Side-chain requirements of an antibody interface with Pcc1

The starting design was an antibody Fv modelled against the transcription factor Pcc1 from Methanotorris, possibly a single domain of it. Its heavy-chain CDR-H3 ran along a target strand, CDR-H2 rested on a helix, and the light chain reached neighbouring loops and more helical surface. All structures and effects on binding were computed, and none was measured.

Target sequence: MKVRFKMNIPSKEEICESLKVDNTSEGIIIKVNCKQNNMEVYIETHSIGSLKNALDDLFVNYSMGESIVKIARD

Starting design: VH: EVQLVESGAEVKKPGASVKVSCKASGYTFTNDFMHWVRQAPGQRLEWMGWIFVFLDIKKYSQKFQDRVTITRDTSASTAYMELSSLRSEDTAIYYCARLLLFGFLEVDDSPVDYFAYWGQGTLVTVSS VL: QSALTQPASVSGSPGQSITISCTGTSSDIGGYGDVSWFQQHPGKAPKLMLYDDSTRPSGVSSRFSGSKSGNTASLTISGLQAEDEADYYCSSYAIFGEVVFGGGTKLTVL

The two are predicted to dock like this:
């Protein structure tokens, strides 16, 4: 099974830069690129479960990063 | 042909909960997001949250996150939105919708169709 | 919590062109959040008119066009017809995968 996923969502540049990744391991590709307050996410996996885990980690890490930035900017 | 069919209108008392269902057909239910959007009489559309059905990943609007629960039953091709601790201000039409979020999703080289579709709406009336 | 800003109403005569603006922030439209436009007639669910800023779904008239620049998206309806009288909403993706709607614009065809 081959699963390919791409999305583009607005993001704060400093948070996106902390999530930036280009990783290929065991047939799994995970790329997060940052351009002009936009986060480009590309994930290629061999299974649905691997895609879910990658997206869960991404959304959790982004949410934590946003909370930290809000506190710092008080 | 994509169809989103919601459950019937409901009348509730303050403090109760409501659970609205949304049955999907004409596409692969698991390969997309399902959004819940409400519209009080004469008011604007208000986004409540989404579920990525495939992975059971959810995002709630900050306004509703303490009271809303979005779930799905993949075997029934049905999404659910439950809103608790109802007040008169929750009187609204509740829509399920497929809204465009992605660039693409492909499984074994089969792309997902991204056109937006809306359910017919479910009127929830909260009155004493 | 934030809403995209739309004019409350616009009007035009049959055959004219009108433009509805939709202004957001760097957290949504200005951050390259894709903009969609919805038409809603009274008592009906919204209908998608444009997505990805300017793309028309099949079955939508070429009289509907869209553009985006900076924090502002625009819907233009040319050759106004009586059936175009409706409420129009813009939406954009926002940070954290959230969705934000505009306050809506009532279009009257006089």
């Amino acid at each position: 099974m081959k699963v390919r996923f791409k999305m583009n969502i607005p993001s704060k540049e400093e948070i996106c830069e902390s999530l930036k990744v280009d990783n290929t391991s065991e047939g799994i590709i995970i790329k997060v690129n940052c351009k002009q307050n936009n986060m480009e996410v590309y994930i290629e996996t061999h299974s649905i479960g691997s895609l879910k885990n990658a997206l869960d980690d991404l959304f959790v890490n982004y949410s934590m990063g946003e909370s930290i930035v809000k506190i710092a900017r008080d | 042909e994509v169809q989103l069919v919601e459950s019937g209108a409901e009348v509730k008392k303050p403090g109760a909960s409501v659970k609205v269902s949304c049955k999907a057909s004409g596409y692969t239910f698991t390969n997309d997001f399902m959004h819940w959007v409400r519209q009080a009489p004469g008011q604007r559309l208000e986004w409540m949250g989404w579920i990525f059905v495939f992975l059971d990943i959810k995002k709630y609007s900050q306004k509703f996150q303490d009271r809303v629960t979005i779930t799905r039953d993949t075997s029934a091709s049905t999404a659910y939105m439950e809103l608790s601790s109802l007040r008169s201000e929750d009187t609204a039409i509740y829509y399920c919708a497929r809204l465009l979020l992605f660039g693409f999703l492909e499984v074994d080289d089969s792309p997902v169709d991204y056109f937006a579709y809306w359910g017919q709406g479910t009127l929830v009336t909260v009155s004493s | 919590q934030s809403a995209l800003t739309q004019p409350a109403s616009v009007s035009g005569s049959p055959g004219q062109s009108i433009t509805i603006s939709c202004t957001g922030t760097s957290s949504d439209i200005g951050g390259y959040g894709d903009v969609s436009w919805f038409q809603q007639h009274p008592g009906k669910a919204p209908k998608l008119m444009l997505y990805d800023d300017s793309t028309r779904p099949s079955g939508v008239s070429s009289r509907f066009s869209g553009s985006k620049s900076g924090n502002t998206a625009s819907l233009t309806i040319s050759g106004l017809q009586a059936e175009d009288e409706a409420d129009y909403y813009c939406s954009s993706y926002a940070i954290f995968g959230e969705v934000v709607f505009g306050g809506g614009t009532k279009l009257t065809v006089l």

Binder residues carry the prefix H: or L: for the heavy or light chain, and target residues have none. Numbering is sequential along each chain and follows no antibody scheme. Each trial was built on and compared with the reference, the best design up to that point.

The first trial combined H:E106→I + L:Y32→F. In CDR-H3, H:E106 paired its backbone with R4 and formed a salt bridge to it, while in CDR-L1, L:Y32 hydrogen-bonded to Q36 and lay against Q36 and N38. Predicted binding dropped, and the reference stood. The variant could not be placed reliably. Each substitution removed a polar group that had a partner, so either could have been responsible.

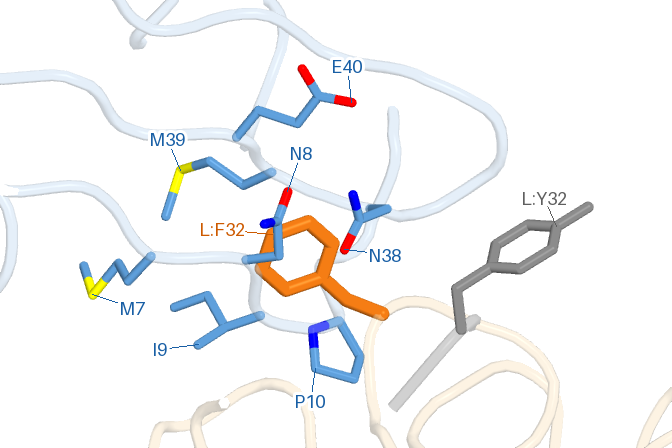
L:Y32→F overlaid on the earlier pose near N8, P10 and N38, with the old side chain gray, the new one orange and target residues blue. Dashes in these pictures mark polar contacts in a single prediction; the description keeps to bonds found in a majority of the models.

H:L105→D altered a CDR-H3 leucine that rested against F5. The variant showed a loss in computed affinity and was set aside. No dependable pose emerged, but a charged carboxylate would plausibly be costly to bury against a phenyl ring.

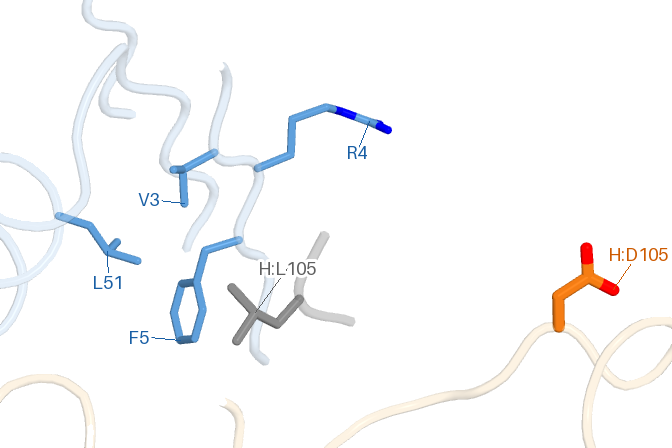
H:L105→D overlaid on the earlier pose beside V3, R4, F5 and L51.

Next came H:I57→K + H:F104→Y. H:I57 in CDR-H2 touched F59, and H:F104 in CDR-H3 covered R4, F5 and K6, pairing its backbone with K6. The combination improved predicted binding and became the reference. H:K57 still lay against F59 and added a salt bridge to D56, as a long aliphatic stem with a charged tip can. H:Y104 kept only the K6 contacts. Elsewhere, H:L105 moved from F5 to L51, and H:K59 came near the similarly charged K70. The salt bridge may have helped, but neither substitution was tested alone.

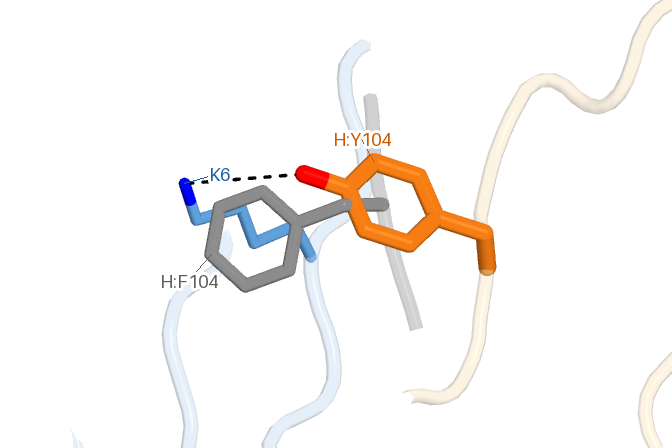
H:F104→Y beside K6, with the old binder laid onto the new pose.

In H:L55→F + H:D108→I, the CDR-H2 leucine had sat against K52, L55 and F59, and the CDR-H3 aspartate had hydrogen-bonded to the K2 backbone through both main chain and side chain. Applied to the reference, the pair strongly disfavored modelled binding and was rejected. The pose became uncertain. The ring may have crowded the helix, or isoleucine's inability to make the side-chain hydrogen bond may have loosened the end of the strand.

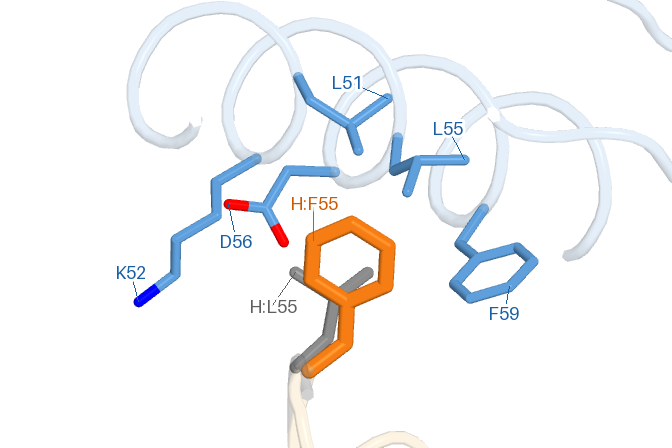
H:L55→F overlaid on the earlier pose near K52, L55, D56 and F59.

H:F102→W + L:Y32→L changed two aromatic residues. H:F102 in CDR-H3 lay on M7 and I9 with a backbone bond to N8, and L:Y32 rested on N38. The pair was predicted to weaken binding greatly and was not kept. No trustworthy pose was found. Tryptophan may have been too bulky, while leucine, like the earlier phenylalanine at L:32, lacked the tyrosine hydroxyl.

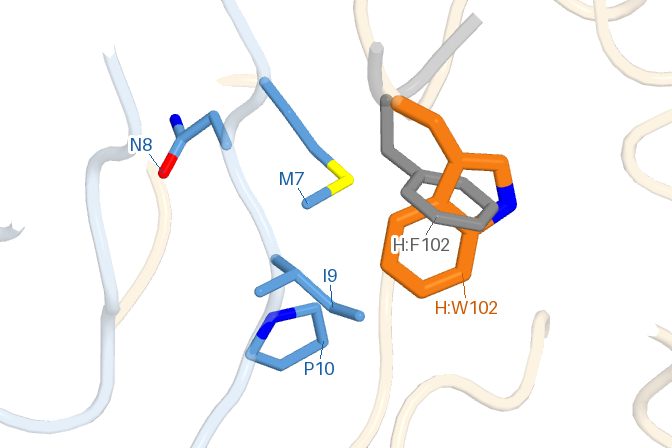
H:F102→W beside M7, N8, I9 and P10.

H:L105→I exchanged the leucine, now against L51, for its isomer. Engagement with the target was expected to be enhanced, and the variant became the reference. Isoleucine kept the L51 contact, while H:F52 gained contact with L55 and H:E106 a salt bridge to K6. Its β-branched side chain favors an extended backbone and may have settled the loop along the strand. Together with the aspartate result, this suggested a hydrophobic site sensitive to shape.

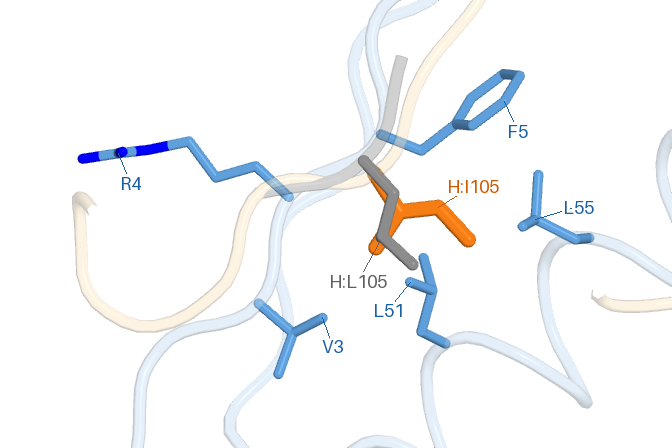
H:L105→I among V3, R4, F5, L51 and L55.

H:N31→L + H:L55→I paired a CDR-H1 residue that had no persistent target contact with the leucine on K52, L55 and F59. Predicted binding rose, and both substitutions were carried forward. H:L31 remained clear of the target and H:I55 touched the same residues as before, so the contacts did not explain the gain or assign it to either change.

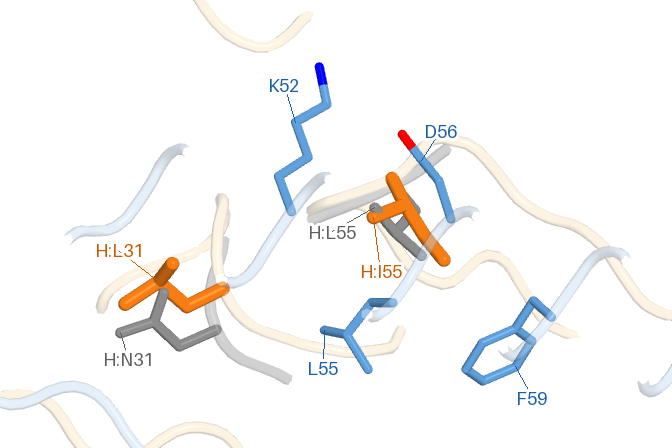
H:N31→L + H:L55→I, with K52, L55, D56 and F59 drawn.

The following trial was H:F54→L + L:G33→D. H:F54 in CDR-H2 spanned I48, L51, K52 and L55, whereas L:G33 in CDR-L1 only grazed P10. The variant suffered a large loss in computed affinity and was discarded. H:L54 merely brushed I48, K52 and L55, and L:D33 found no lasting partner. The H:E106 bridge to K6 and a backbone bond from L:G31 to N38 disappeared. Leucine probably covered too little of the helix, although replacing a flexible glycine could also have distorted CDR-L1.

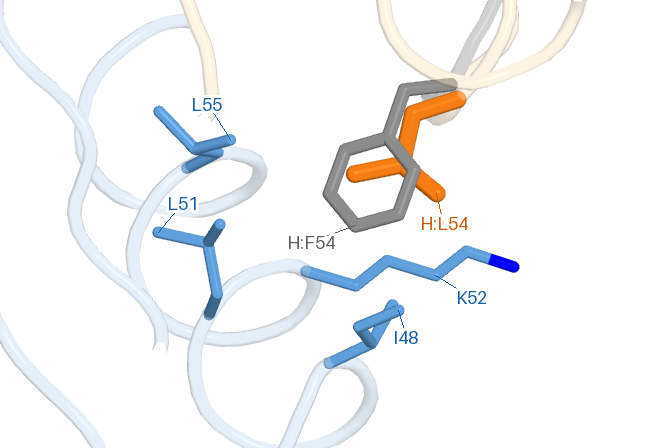
H:F54→L facing I48, L51, K52 and L55.

H:T28→N + L:I95→S involved a CDR-H1 threonine with no regular target contact and a CDR-L3 isoleucine lying on P10, S11 and K12. The pair hardly moved predicted binding, and the reference was retained. H:N28 stayed out of contact, L:S95 hydrogen-bonded to the P10 backbone, and L:F96 exchanged packing on K70 for packing on Y62. The new bond may have offset the lost nonpolar contact.

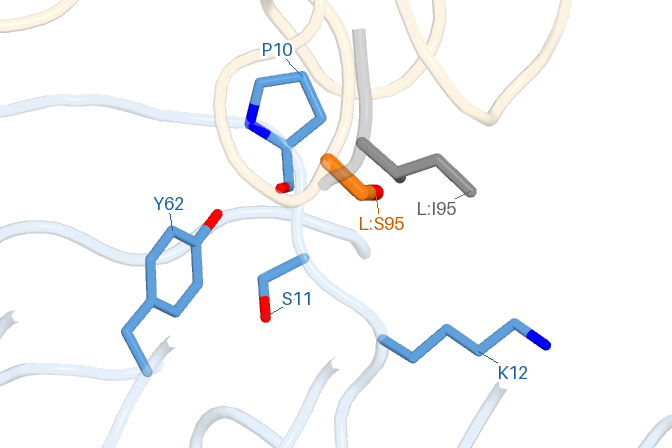
L:I95→S near P10, S11, K12 and Y62.

H:F52→L changed a CDR-H2 ring that joined F5 on the strand to L55 and F59 on the helix. It strongly disfavored modelled binding and was rejected. Leucine reached only F59, and the H:E106 bridge to K6 was lost. New contacts of H:I105 with F5 and of L:G97 with Y62 did not compensate. As the only substitution, it gave direct evidence that this hydrophobic patch needed more than leucine supplied, probably the breadth of a ring.

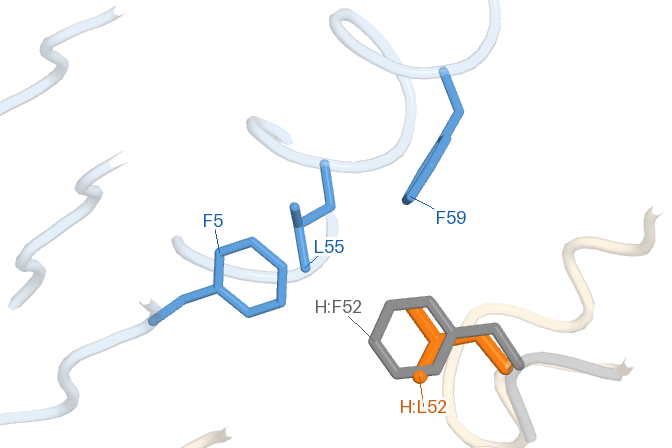
H:F52→L beside F5, L55 and F59.

In H:E106→I + H:S110→E, the glutamate had bridged R4 and K6, while the CDR-H3 serine had no stable target contact. Binding was predicted to weaken greatly, and the reference remained. H:I106 kept the backbone bond to R4 and lay against it, but the salt bridges vanished and H:E110 supplied no replacement. The binder shifted, bringing H:L31 onto K52 and H:F33 onto M7 and I9, while H:F52 left F5 and L55 and H:F54 left I48. Both trials containing H:E106→I were thus consistent with a need for negative charge here, though neither isolated it.

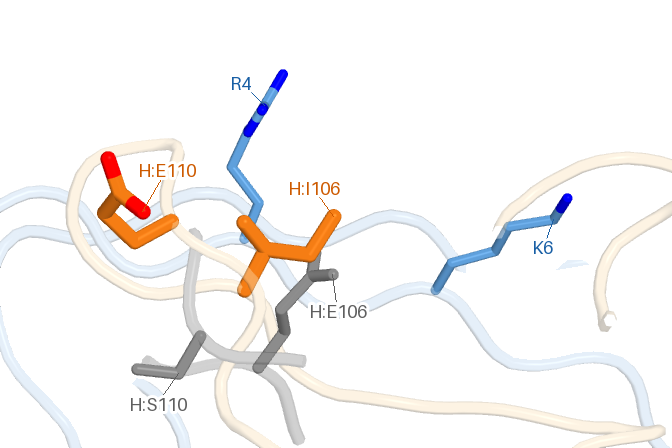
H:E106→I + H:S110→E, with R4 and K6 drawn.

H:F54→L + L:D34→E combined replacement of the ring on I48, L51, K52 and L55 with lengthening of a CDR-L1 aspartate that had no settled partner. Expected engagement was severely impaired, and the pair was dropped. H:L54 held only K52, L:E34 just reached N8, and the H:E106 bridge to K6 was again lost. Similar losses with different accompanying substitutions made H:F54→L the likely common cause.

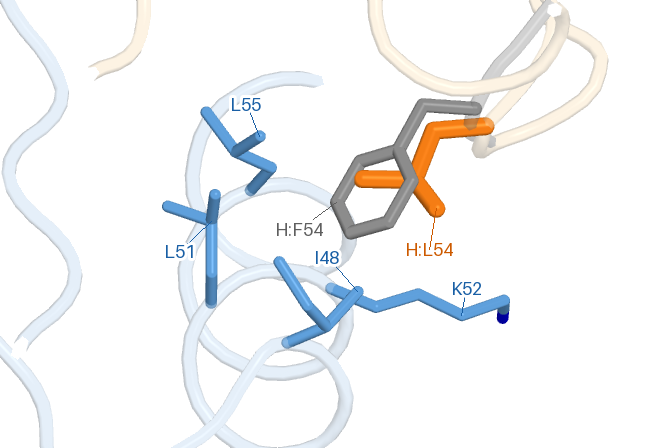
H:F54→L near I48, L51, K52 and L55.

L:I95→M revisited the isoleucine on P10, S11 and K12. Predicted binding stayed about level, and the reference was unchanged. Methionine touched the same residues. With serine also tolerated, this target loop appeared undemanding about side-chain shape.

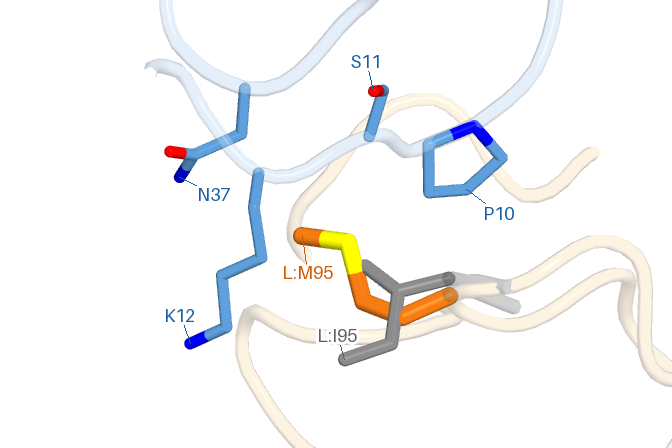
L:I95→M near P10, S11, K12 and N37.

L:F96→N replaced a CDR-L3 ring nestled among I15, E66, V69, K70 and R73, whose backbone bonded to Y62. The variant showed a large loss in computed affinity and was rejected. Asparagine held no lasting contact and the pose shifted. H:I55 left L55, and H:K59 lost a salt bridge to E66 along with its proximity to K70, while H:I105 met F5 and H:V107 met M1. The ring had probably anchored the light chain, using the aliphatic stems of charged residues as part of its pocket.

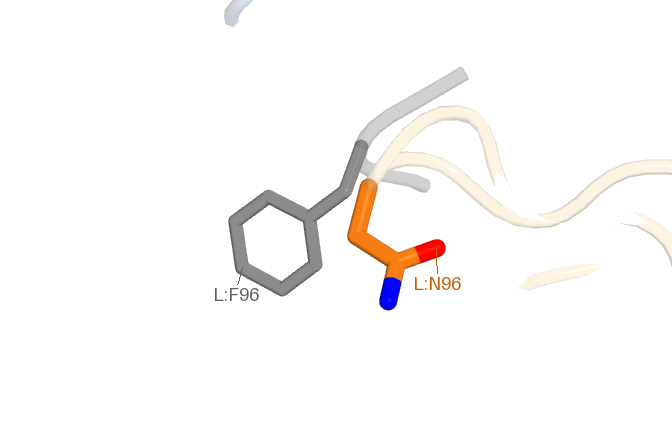
L:F96→N with the old binder laid onto the new pose, where no target residue is close enough to be drawn.

L:S26→T + L:S27→T added methyl groups to CDR-L1 serines that skimmed N37 and P10, respectively. The pair left predicted binding essentially unmoved and was not adopted. Both contacts remained marginal, and L:F96 lost its contact with V69. These positions seemed too peripheral for so small a change to matter.

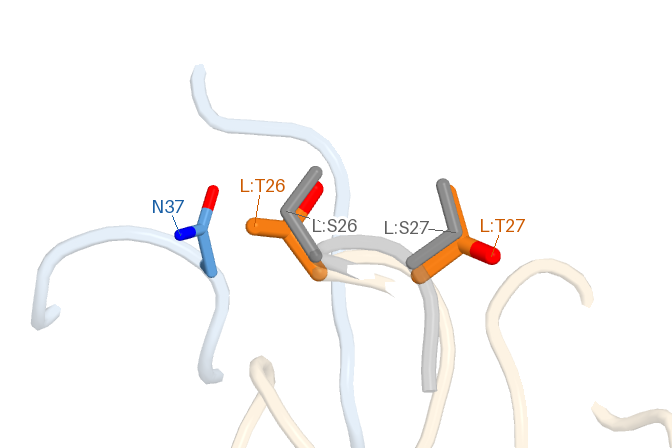
L:S26→T + L:S27→T, with N37 drawn.

H:F102→L + L:S27→Y changed the ring on M7 and I9, whose backbone bonded to N8, and the serine near P10. The pair disfavored modelled binding, and the reference stood. H:L102 kept only I9, while L:Y27 reached K12. The H:E106 bridge to K6 and the L:G31 bond to N38 were lost. Together with the tryptophan variant, this suggested that phenylalanine was the appropriate size at H:102, although both tests included a second substitution.

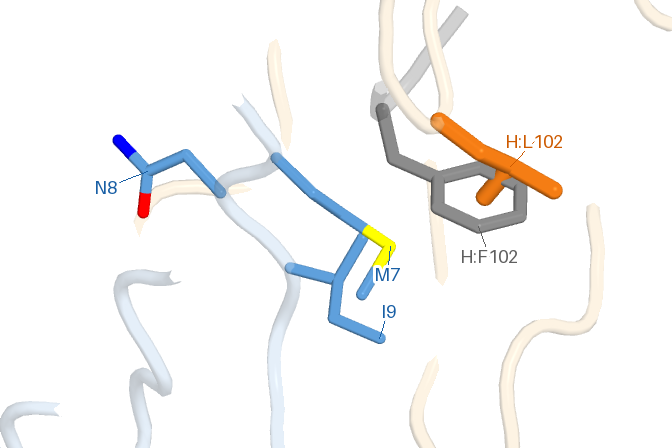
H:F102→L beside M7, N8 and I9.

The best design overall carried H:N31→L + H:L55→I + H:I57→K + H:F104→Y + H:L105→I, with the light chain unchanged. It was predicted to bind far better than the start, and its interface was modelled with confidence. In that model H:K57 still touched F59, but its bridge to D56 was no longer evident.

Final design: VH: EVQLVESGAEVKKPGASVKVSCKASGYTFTLDFMHWVRQAPGQRLEWMGWIFVFIDKKKYSQKFQDRVTITRDTSASTAYMELSSLRSEDTAIYYCARLLLFGYIEVDDSPVDYFAYWGQGTLVTVSS VL: QSALTQPASVSGSPGQSITISCTGTSSDIGGYGDVSWFQQHPGKAPKLMLYDDSTRPSGVSSRFSGSKSGNTASLTISGLQAEDEADYYCSSYAIFGEVVFGGGTKLTVL

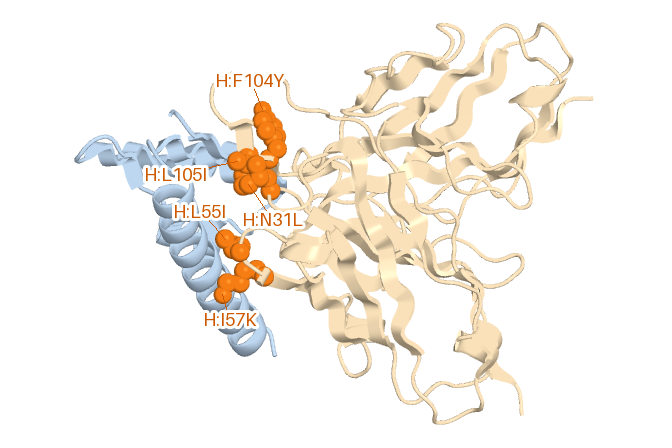
The final complex, with the target pale blue, the binder pale orange and side chains that differ from the start as orange spheres.

Taken together, the predictions favored a binder that paired its backbone with the target strand, through H:108, H:106, H:104 and H:102 at K2, R4, K6 and N8, and met the basic R4 and K6 with acidic residues at H:106 and H:109. They favored phenylalanine at H:52 against F5, L55 and F59 and at L:96 in the pocket around I15 and V69, as single substitutions showed. Paired substitutions suggested the same at H:54 and H:102, and supported keeping L:Y32 and H:D108. Isoleucine suited H:105 and, less certainly, H:55, while H:K57 and H:Y104 were supported only jointly. L:95 tolerated varied side chains. The changes to avoid, on these predictions, were shrinking the anchoring phenylalanines, placing aspartate at H:105 and probably removing the charge at H:106 or adding bulk at H:55 or H:102.